A lysine on a helix of the target, a helix-turn-helix protein from Dinghuibacter, lay at the centre of the site, where a tryptophan, an asparagine and an aspartate of the starting nanobody converged on it. All structures and binding outcomes described here were computed, and none was measured in an assay.

Target sequence: MEEKDTIWLGKFAAHLAGLMEAKGMSQRRLATLSGISLGKINKVVHAKANLTLTTLRKLAEGLDLPPSKLLDFDAE

Starting nanobody: QVQLVESGGGVVQAGGSLRLSCAASGSTFRAVWMAWYRQAPGNVRRLVAAIIGPGGSANYEDSVRGRFTISRDNAENTVSLQMNSLKPEDTAIYYCNVAVYRPRGGGSEDSWGQGTQVTVSS

Computed backbone of the complex, before any changes:
């Protein structure tokens, strides 16, 4: 995995953790609301899996947020 | 706004060790990304090591794997980089980086330390 991908996935994971905490949402609850498996949620939150655009949409739906809010982080 | 204070840089002979430390302070709720980058003369800044996710798993650049160890103290909001078996090619300015979620704005922002020089002589 190239360095920029590691940074992006890691910083996305950090941002997602923040969004979940602000909503009081567990990984299990997000899995239920998004329709994404708990195992996939766990991998994404630990920056151990890339995600597709449709996975991003499902996460946004589960968090009840516009998809743009999931990308509101700096990745340099 | 998170403030980062780096320490531990210096001059060391090849084969030696150094320990870098970065203390985070300010309006930090919880950082889930804490990392060290480095920038050698004439080069771009590169990721060296990061602690990623709530479980705190470590990721390393290939050239430092097995020699460097990143660790975090959640109670002190401190990230450290233990650097063993140092080589001249590890010479660089080392920067601490933290990413923090801001609940009010709904976004996440980076903070960077000022940099600390590590010089490894032959």
């Amino acid at each position: 995995m190239e360095e920029k991908d590691t940074i992006w996935l890691g910083k996305f994971a950090a941002h997602l953790a923040g969004l979940m905490e602000a909503k009081g949402m567990s990984q299990r609850r997000l899995a239920t609301l998004s329709g994404i498996s708990l195992g996939k949620i766990n991998k994404v939150v630990h920056a151990k899996a890339n995600l597709t655009l449709t996975t991003l949409r499902k996460l946004a739906e589960g968090l009840d947020l516009p998809p743009s809010k999931l990308l509101d982080f700096d990745a340099e | 706004q998170v403030q980062l204070v780096e320490s531990g840089g210096g001059v060391v002979q090849a084969g030696g060790s150094l320990r870098l430390s970065c203390a985070a302070s300010g309006s930090t709720f919880r950082a889930v990304w804490m990392a060290w980058y480095r920038q050698a003369p004439g080069n771009v800044r590169r990721l060296v090591a990061a602690i990623i996710g709530p479980g705190g798993s470590a990721n390393y650049e290939d050239s430092v794997r097995g020699r460097f160890t990143i660790s975090r103290d959640n109670a002190e909001n401190t990230v450290s980089l233990q650097m063993n078996s140092l080589k001249p090619e590890d010479t660089a300015i080392y920067y601490c980086n933290v990413a923090v979620y801001r609940p009010r704005g709904g976004g996440s922002e980076d903070s960077w330390g000022q940099g600390t020089q590590v010089t490894v002589s032959s």

Numbering runs sequentially along each chain, without an antibody scheme. The lysine was the target's K11, and its helix ran past I7, A14 and H15 to E21. The nanobody's framework met the start of this helix, CDR1 and CDR3 lay along it, and CDR2 reached the target's V45, H46 and A47. CDR3 also touched the target's acidic tail around D72 and D74. Each step mutated the running best, initially the starting nanobody.

The first step was R30S+A58P+Y101G. In CDR1, R30 had formed a salt bridge with the target's E21, while A58 in CDR2 had no lasting contact. Y101 in CDR3 had rested on the target's H15, G18, L19 and A22. Scoring placed the variant about level with the running best in predicted binding, and it was not kept. The salt bridge was gone, G101 only grazed the target's G18, and CDR2 lost its contacts with V45 and the H46 backbone. These interactions were apparently dispensable, unless the mutations offset one another.

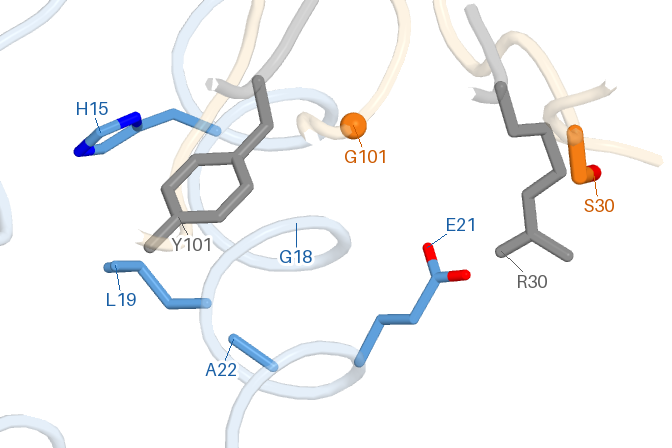
Y101G and R30S near the target's H15, G18, L19, E21 and A22, with old side chains in gray, new ones in orange and target residues in blue. Dashes in these pictures mark polar contacts in a single prediction; the text counts only contacts that most of the models share.

Next came P54H+N97Q+S108N. P54 in CDR2 had lain against the target's V45 and H46. In CDR3, N97 had hydrogen-bonded to the target's K11, and S108 had contacted H15, F73 and the D72 backbone. Set beside the running best, this variant was predicted to bind far more weakly. It could not be placed reliably on the target. All three side chains had grown, so crowding was plausible, though none could be singled out.

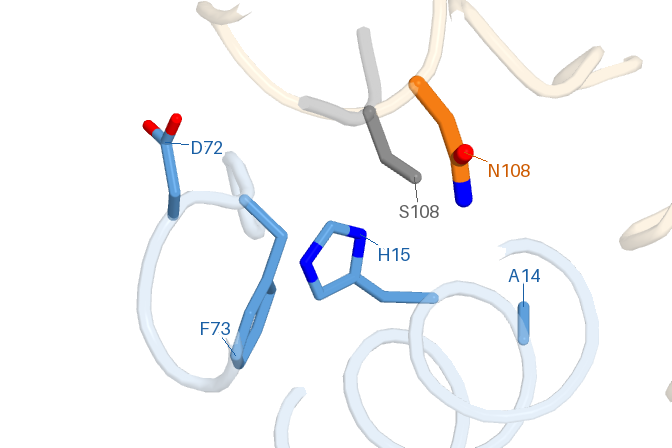
S108N beside the target's A14, H15, D72 and F73.

F29A+S108L+D110Y changed F29, a CDR1 residue with no stable target contact, and two CDR3 residues. S108 had hydrogen-bonded to the target's H15, and D110 had formed a salt bridge with K11 while lying against D74. Benchmarked against the running best, the variant ranked far lower for predicted binding. No dependable binding geometry emerged. Bulky groups may have suited this polar patch poorly, or removing the phenylalanine may have unsettled CDR1.

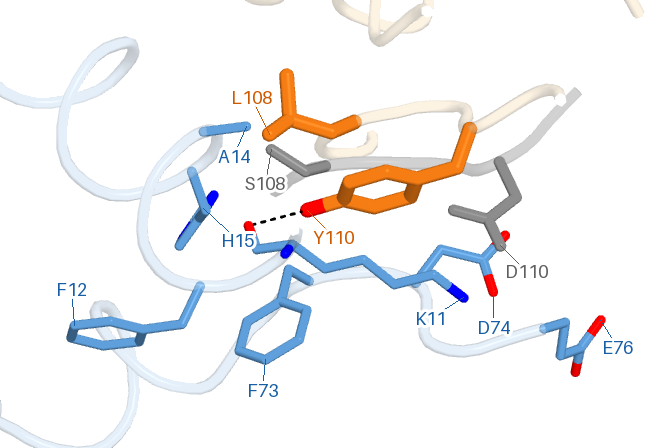
S108L and D110Y among the target's K11, H15, F73 and D74.

In W33Q+S57W+G105Q, the main contact at stake was that of CDR1's W33 with the target's I7, G10 and K11. S57 in CDR2 had only brushed the target's K48, and G105 in CDR3 had skimmed K69 and D72. With these mutations, computed binding came out far weaker than for the running best. The complex had no well-defined arrangement. Loss of the broad indole ring was a likely contributor, but was not tested alone here.

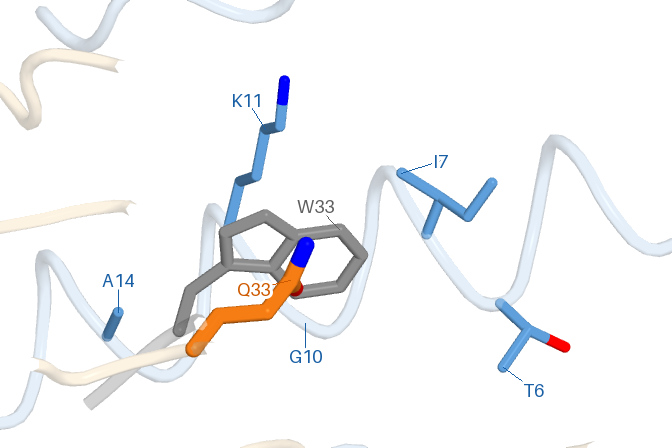
W33Q facing the target's I7, G10 and K11.

D110N removed the charge from the CDR3 aspartate that had paired with the target's K11 and lain against D74. Against the running best, it was predicted to roughly tie on binding, and it was set aside. N110 hydrogen-bonded to the lysine and still touched D74. A neutral amide of the same size thus seemed an adequate substitute, perhaps because a negative charge gains little between a basic and an acidic neighbour.

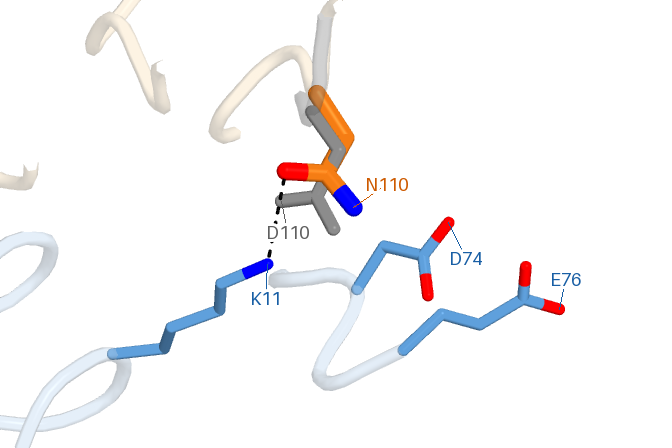
D110N with the target's K11, D74 and E76.

I52V shortened a CDR2 side chain that had rested on the target's A47. Scoring put its predicted binding about level with the running best, which stayed in place. V52 touched the target's G10 and H46 as well as A47. The nanobody's L47 gained contact with T6, while its P54 lost V45. Either branched hydrophobic residue appeared to fit, with contacts redistributed for no net benefit.

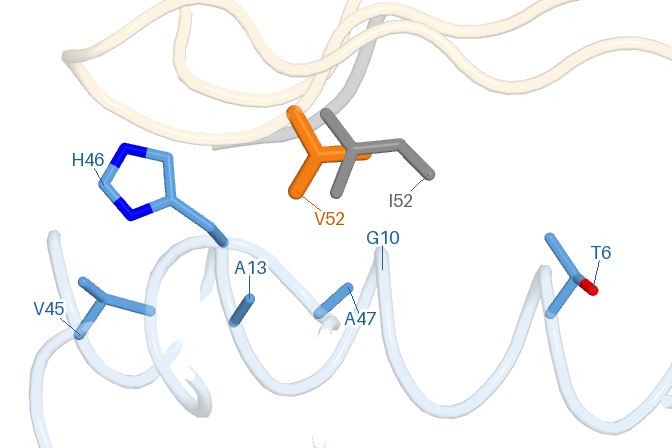
I52V near the target's G10, H46 and A47.

V32I+Y101M+S108Y followed. V32 in CDR1 had sat on the target's A14, Y101 had covered the helix from H15 to A22, and S108 had bonded to H15 and the D72 backbone. In this comparison, the variant was expected to bind more weakly than the running best. I32 reached the target's A14 and A17, and M101 lay on A17 and G18. Y108 spread over K11, A14, H15 and F73 and bonded to the D74 backbone. The added packing may not have repaid the loss of the serine's original hydrogen bonds, though the three effects could not be separated.

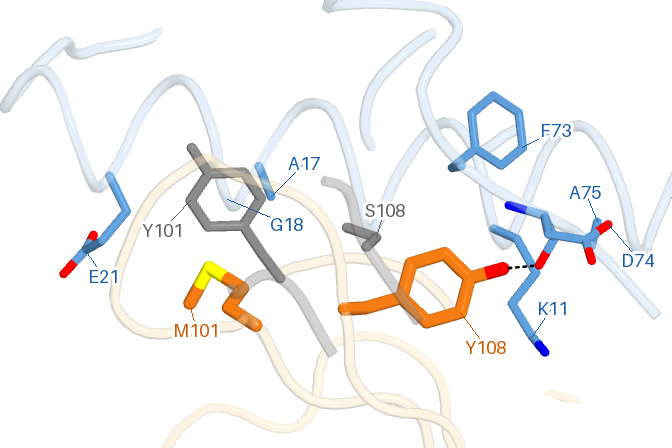
S108Y and Y101M with the target's K11, A17, G18, F73 and D74.

G107D put a side chain on a CDR3 glycine that had made only glancing contact with the target's H15 and D72. Benchmarked against the running best, it ranked far lower in predicted binding. The model offered no trustworthy placement. The aspartate may have been repelled by D72, or the loop may have needed the small size and backbone freedom of glycine.

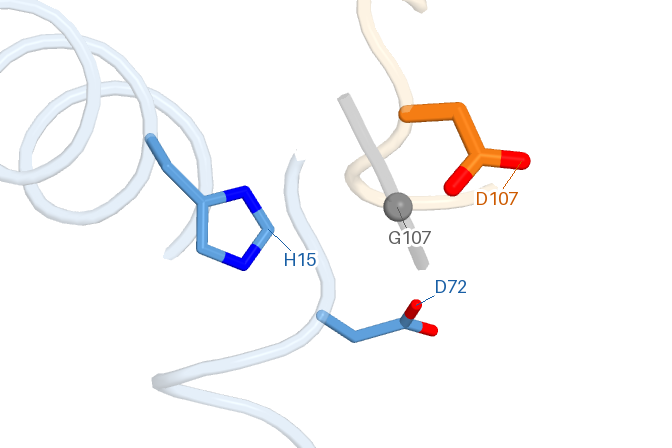
G107D beside the target's H15 and D72.

W33V changed only the CDR1 tryptophan that had covered the target's I7, G10 and K11. With this mutation, modelled binding came out far weaker than for the running best, and the nanobody's position became uncertain. A glycine such as G10 leaves a shallow hollow on a helix, which a large flat ring can cover while touching the neighbouring side chains. Valine, although hydrophobic, was probably too short to do so.

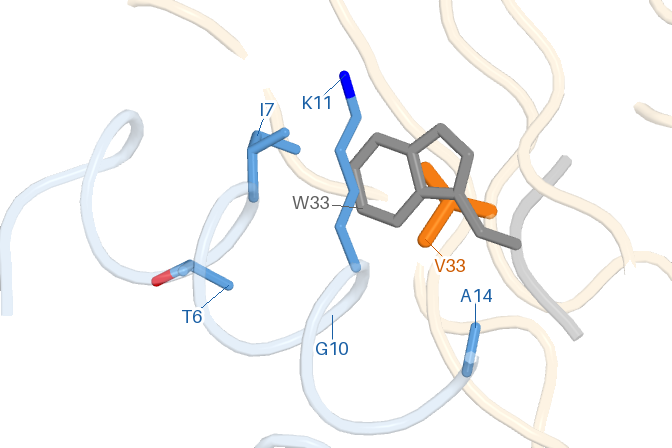
W33V opposite the target's I7, G10 and K11.

N97S shortened the residue at the base of CDR3 that had hydrogen-bonded to the target's K11. Against the running best, it was predicted to lose heavily on binding. No convincing complex was obtained. Serine can accept a hydrogen bond, but its hydroxyl may not have reached the lysine. Since the longer glutamine had also appeared in a much weaker variant, the exact reach of asparagine probably mattered.

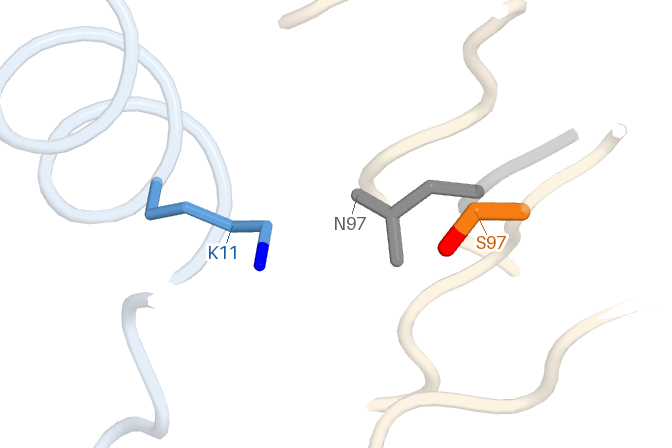
N97S and the target's K11.

Y101A removed the CDR3 ring that had lain across the target's H15, G18, L19 and A22. Scoring placed it about level with the running best in predicted binding, so it was not adopted. A101 made only marginal contact with the target's G18 and E21, and the nanobody's G55 lost its backbone hydrogen bond to H46. Despite its broad footprint, the tyrosine seemed to contribute little overall, in agreement with the first step.

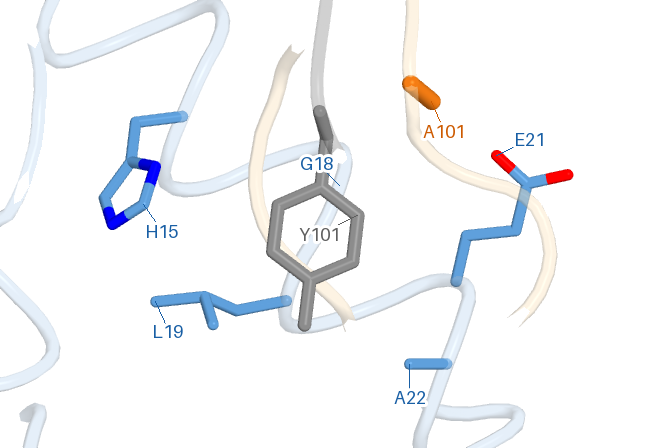
Y101A over the target's H15, G18, L19, E21 and A22.

S57R+N97F+G107P replaced the nanobody's S57, which had grazed the target's K48, its N97, which had bonded to K11, and its G107, which had skirted H15 and D72. Relative to the running best, the variant was predicted to bind far less tightly. Its orientation on the target was unresolved. Phenylalanine could not replace the hydrogen bond, proline restricted the loop, and arginine put positive charge near a lysine. Any of these could have contributed.

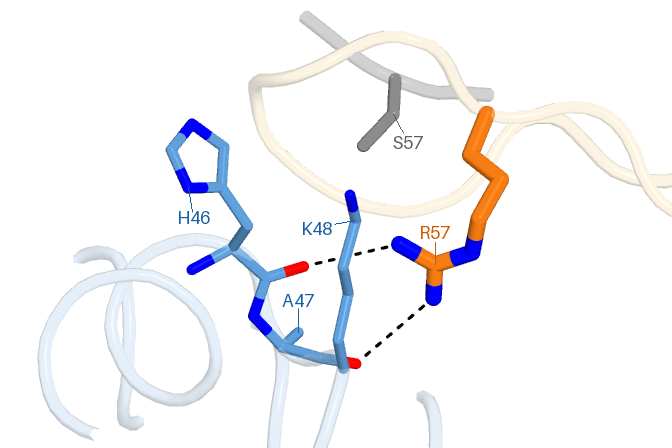
S57R near the target's H46, A47 and K48.

S57T+N97V+D110G altered the same lightly engaged CDR2 serine, together with both CDR3 side chains that had made polar contacts with the target's K11. Benchmarked against the running best, it ranked far lower for computed binding. No reliable docking arrangement was found. Neither valine nor glycine has a side chain that can bond to an ammonium group, so the lysine was probably left without its partners.

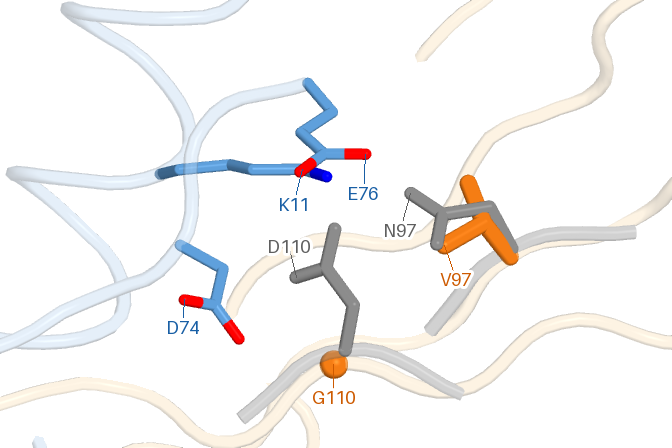
D110G and N97V with the target's K11, D74 and E76, the variant laid onto the earlier design's pose.

V32N made a polar residue of the CDR1 valine that had rested on the target's A14. With V32N, predicted binding came out stronger than for the running best, and the mutation was carried forward. N32 kept the A14 contact, extended to A17 and hydrogen-bonded to E21, while the nanobody's P54 shifted from H46 to A17. The amide probably suited this boundary between small nonpolar residues and a glutamate, since it could both pack and donate a hydrogen bond.

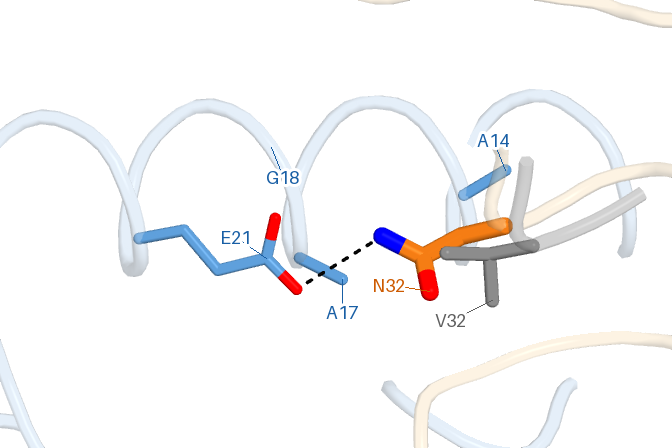
V32N alongside the target's A14, A17, G18 and E21.

On this new background, W33Y+Y101F+S108Y changed three nanobody contacts: W33 on the target's I7, G10 and K11, Y101 on the stretch from H15 to A22, and S108 on H15, D72 and F73. Against the running best, it was predicted to lose by a wide margin. Y33 no longer reached the target's I7, F101 touched only G18 and A22, and Y108 lay on F73 and D74, bonding to the latter's backbone. The nanobody's N32 also lost its bond to E21. Given the earlier results, positions 33 and 108 were likelier causes than 101.

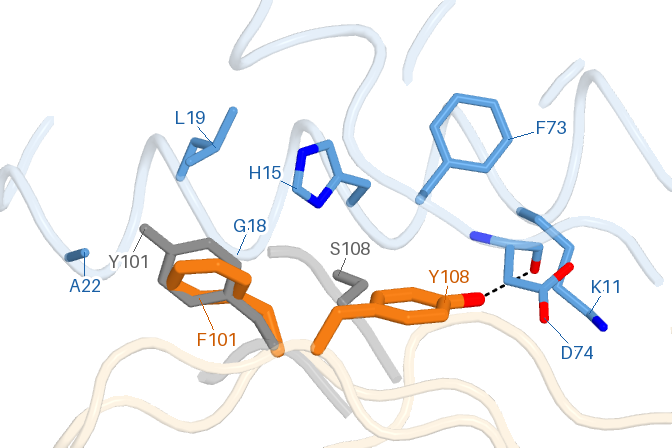
S108Y and Y101F with the target's H15, G18, A22, F73 and D74.

V100S+Y101G+D110N lay wholly within CDR3. V100 had no persistent contact, Y101 had covered the target's helix around G18, and D110 had paired with K11 while sitting close to the like-charged D74. Scoring placed this variant above the running best in predicted binding, and all three mutations were retained. S100 and G101 only brushed the helix, but N110 hydrogen-bonded to the target's K11 and to both the side chain and backbone of D74. The framework's W112 gained packing and a backbone hydrogen bond at the target's E76, although S108 lost H15. A trimmed, less acidic loop may have settled more easily against the tail. D110N alone had earlier only tied, so no single mutation could take the credit.

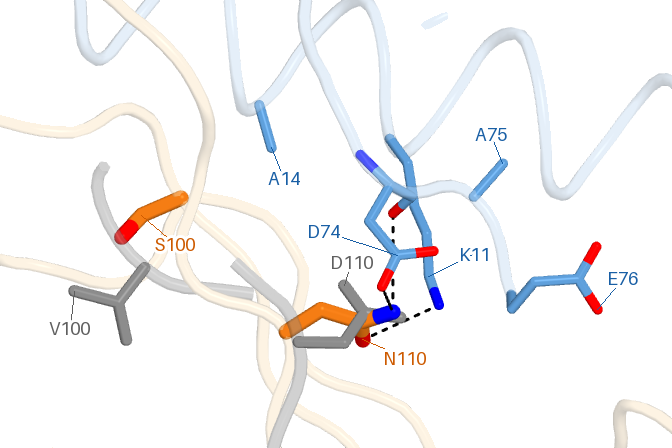
D110N and V100S near the target's K11, A14, D74 and E76.

N110E put a longer, charged side chain in place of the CDR3 amide that had linked the target's K11 and D74. Compared with the running best, the variant was expected to bind more weakly. E110 formed a salt bridge with K11 but lost the D74 bonds and approached the negative E76. The nanobody's R30 also lost its salt bridge with E21, and W112 its bond to E76. Pairing with the lysine apparently could not offset a poorer fit to the acidic tail.

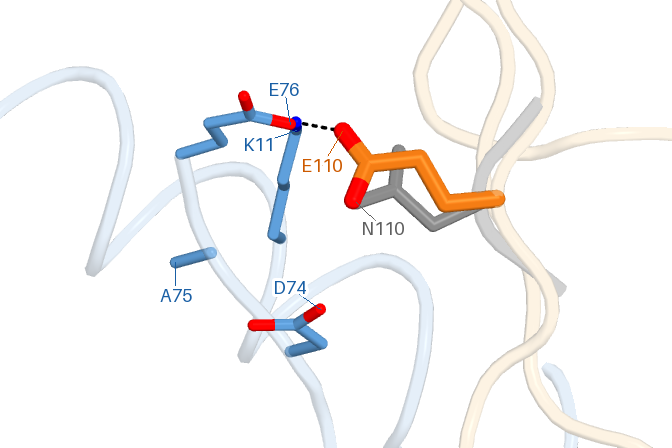
N110E among the target's K11, D74 and E76.

T28P+G55D+E109Y changed T28 in CDR1 and E109 in CDR3, neither steadily touching the target, and G55 in CDR2, whose backbone had bonded to the target's H46. Benchmarked against the running best, it ranked lower for predicted binding. P28 and Y109 made no lasting contacts, while D55 kept the backbone bond and added another hydrogen bond and packing at H46. However, the nanobody's N32 lost its bond to E21, and S57 its packing on H46. Altered loop shapes may have outweighed the local gain, but the contacts did not identify the mutation responsible.

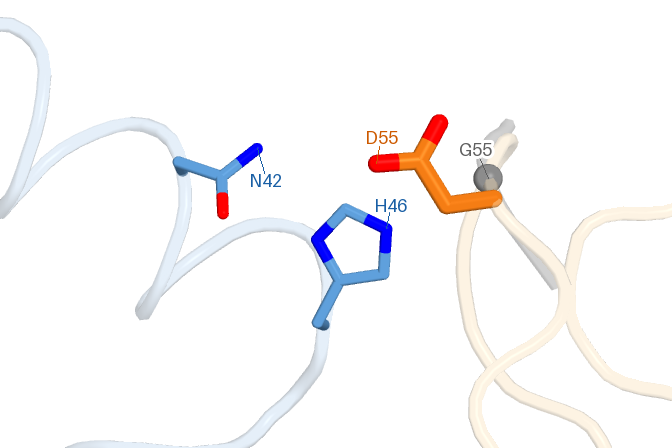
G55D beside the target's N42 and H46.

The best design overall was V32N+V100S+Y101G+D110N. It was predicted to bind far better than the starting nanobody, with a moderately confident interface.

Final nanobody: QVQLVESGGGVVQAGGSLRLSCAASGSTFRANWMAWYRQAPGNVRRLVAAIIGPGGSANYEDSVRGRFTISRDNAENTVSLQMNSLKPEDTAIYYCNVASGRPRGGGSENSWGQGTQVTVSS

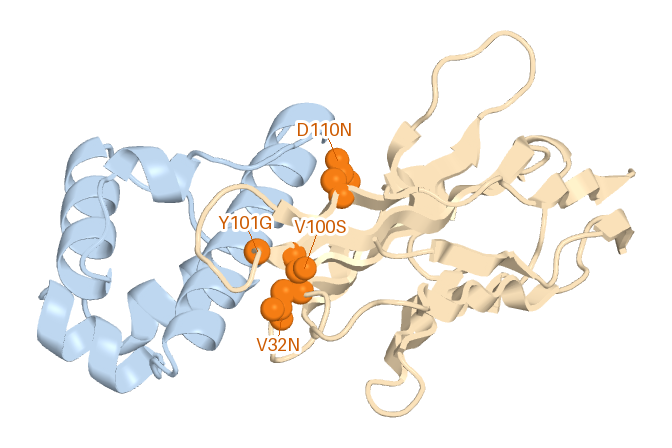
The whole final complex, with the target in pale blue, the nanobody in pale orange and side chains that differ from the start as orange spheres.

The predictions favored a binder organized around the target's K11. This meant tryptophan at nanobody position 33 to cover the target's I7, G10 and K11, and asparagine at 97 to bond to the lysine. Asparagine also suited position 32, reaching the target's E21, and position 110, linking K11 to D74 alongside a trimmed CDR3 with small residues at 100 and 101. Around this core, the nanobody's Y37, R46 and L47 met the target's E3 and I7, isoleucine or valine at 52 lay against A47, and W112 reached E76.

The predictions argued against shrinking the nanobody's W33 or N97, and against aspartate at 107 or glutamate at 110 beside the acidic tail. They also favored keeping S108, although larger residues there were tried only in combinations. Broad contact alone, as with Y101, was a poor guide, and the preferred designs matched side-chain size and hydrogen bonding to the target's helix and tail.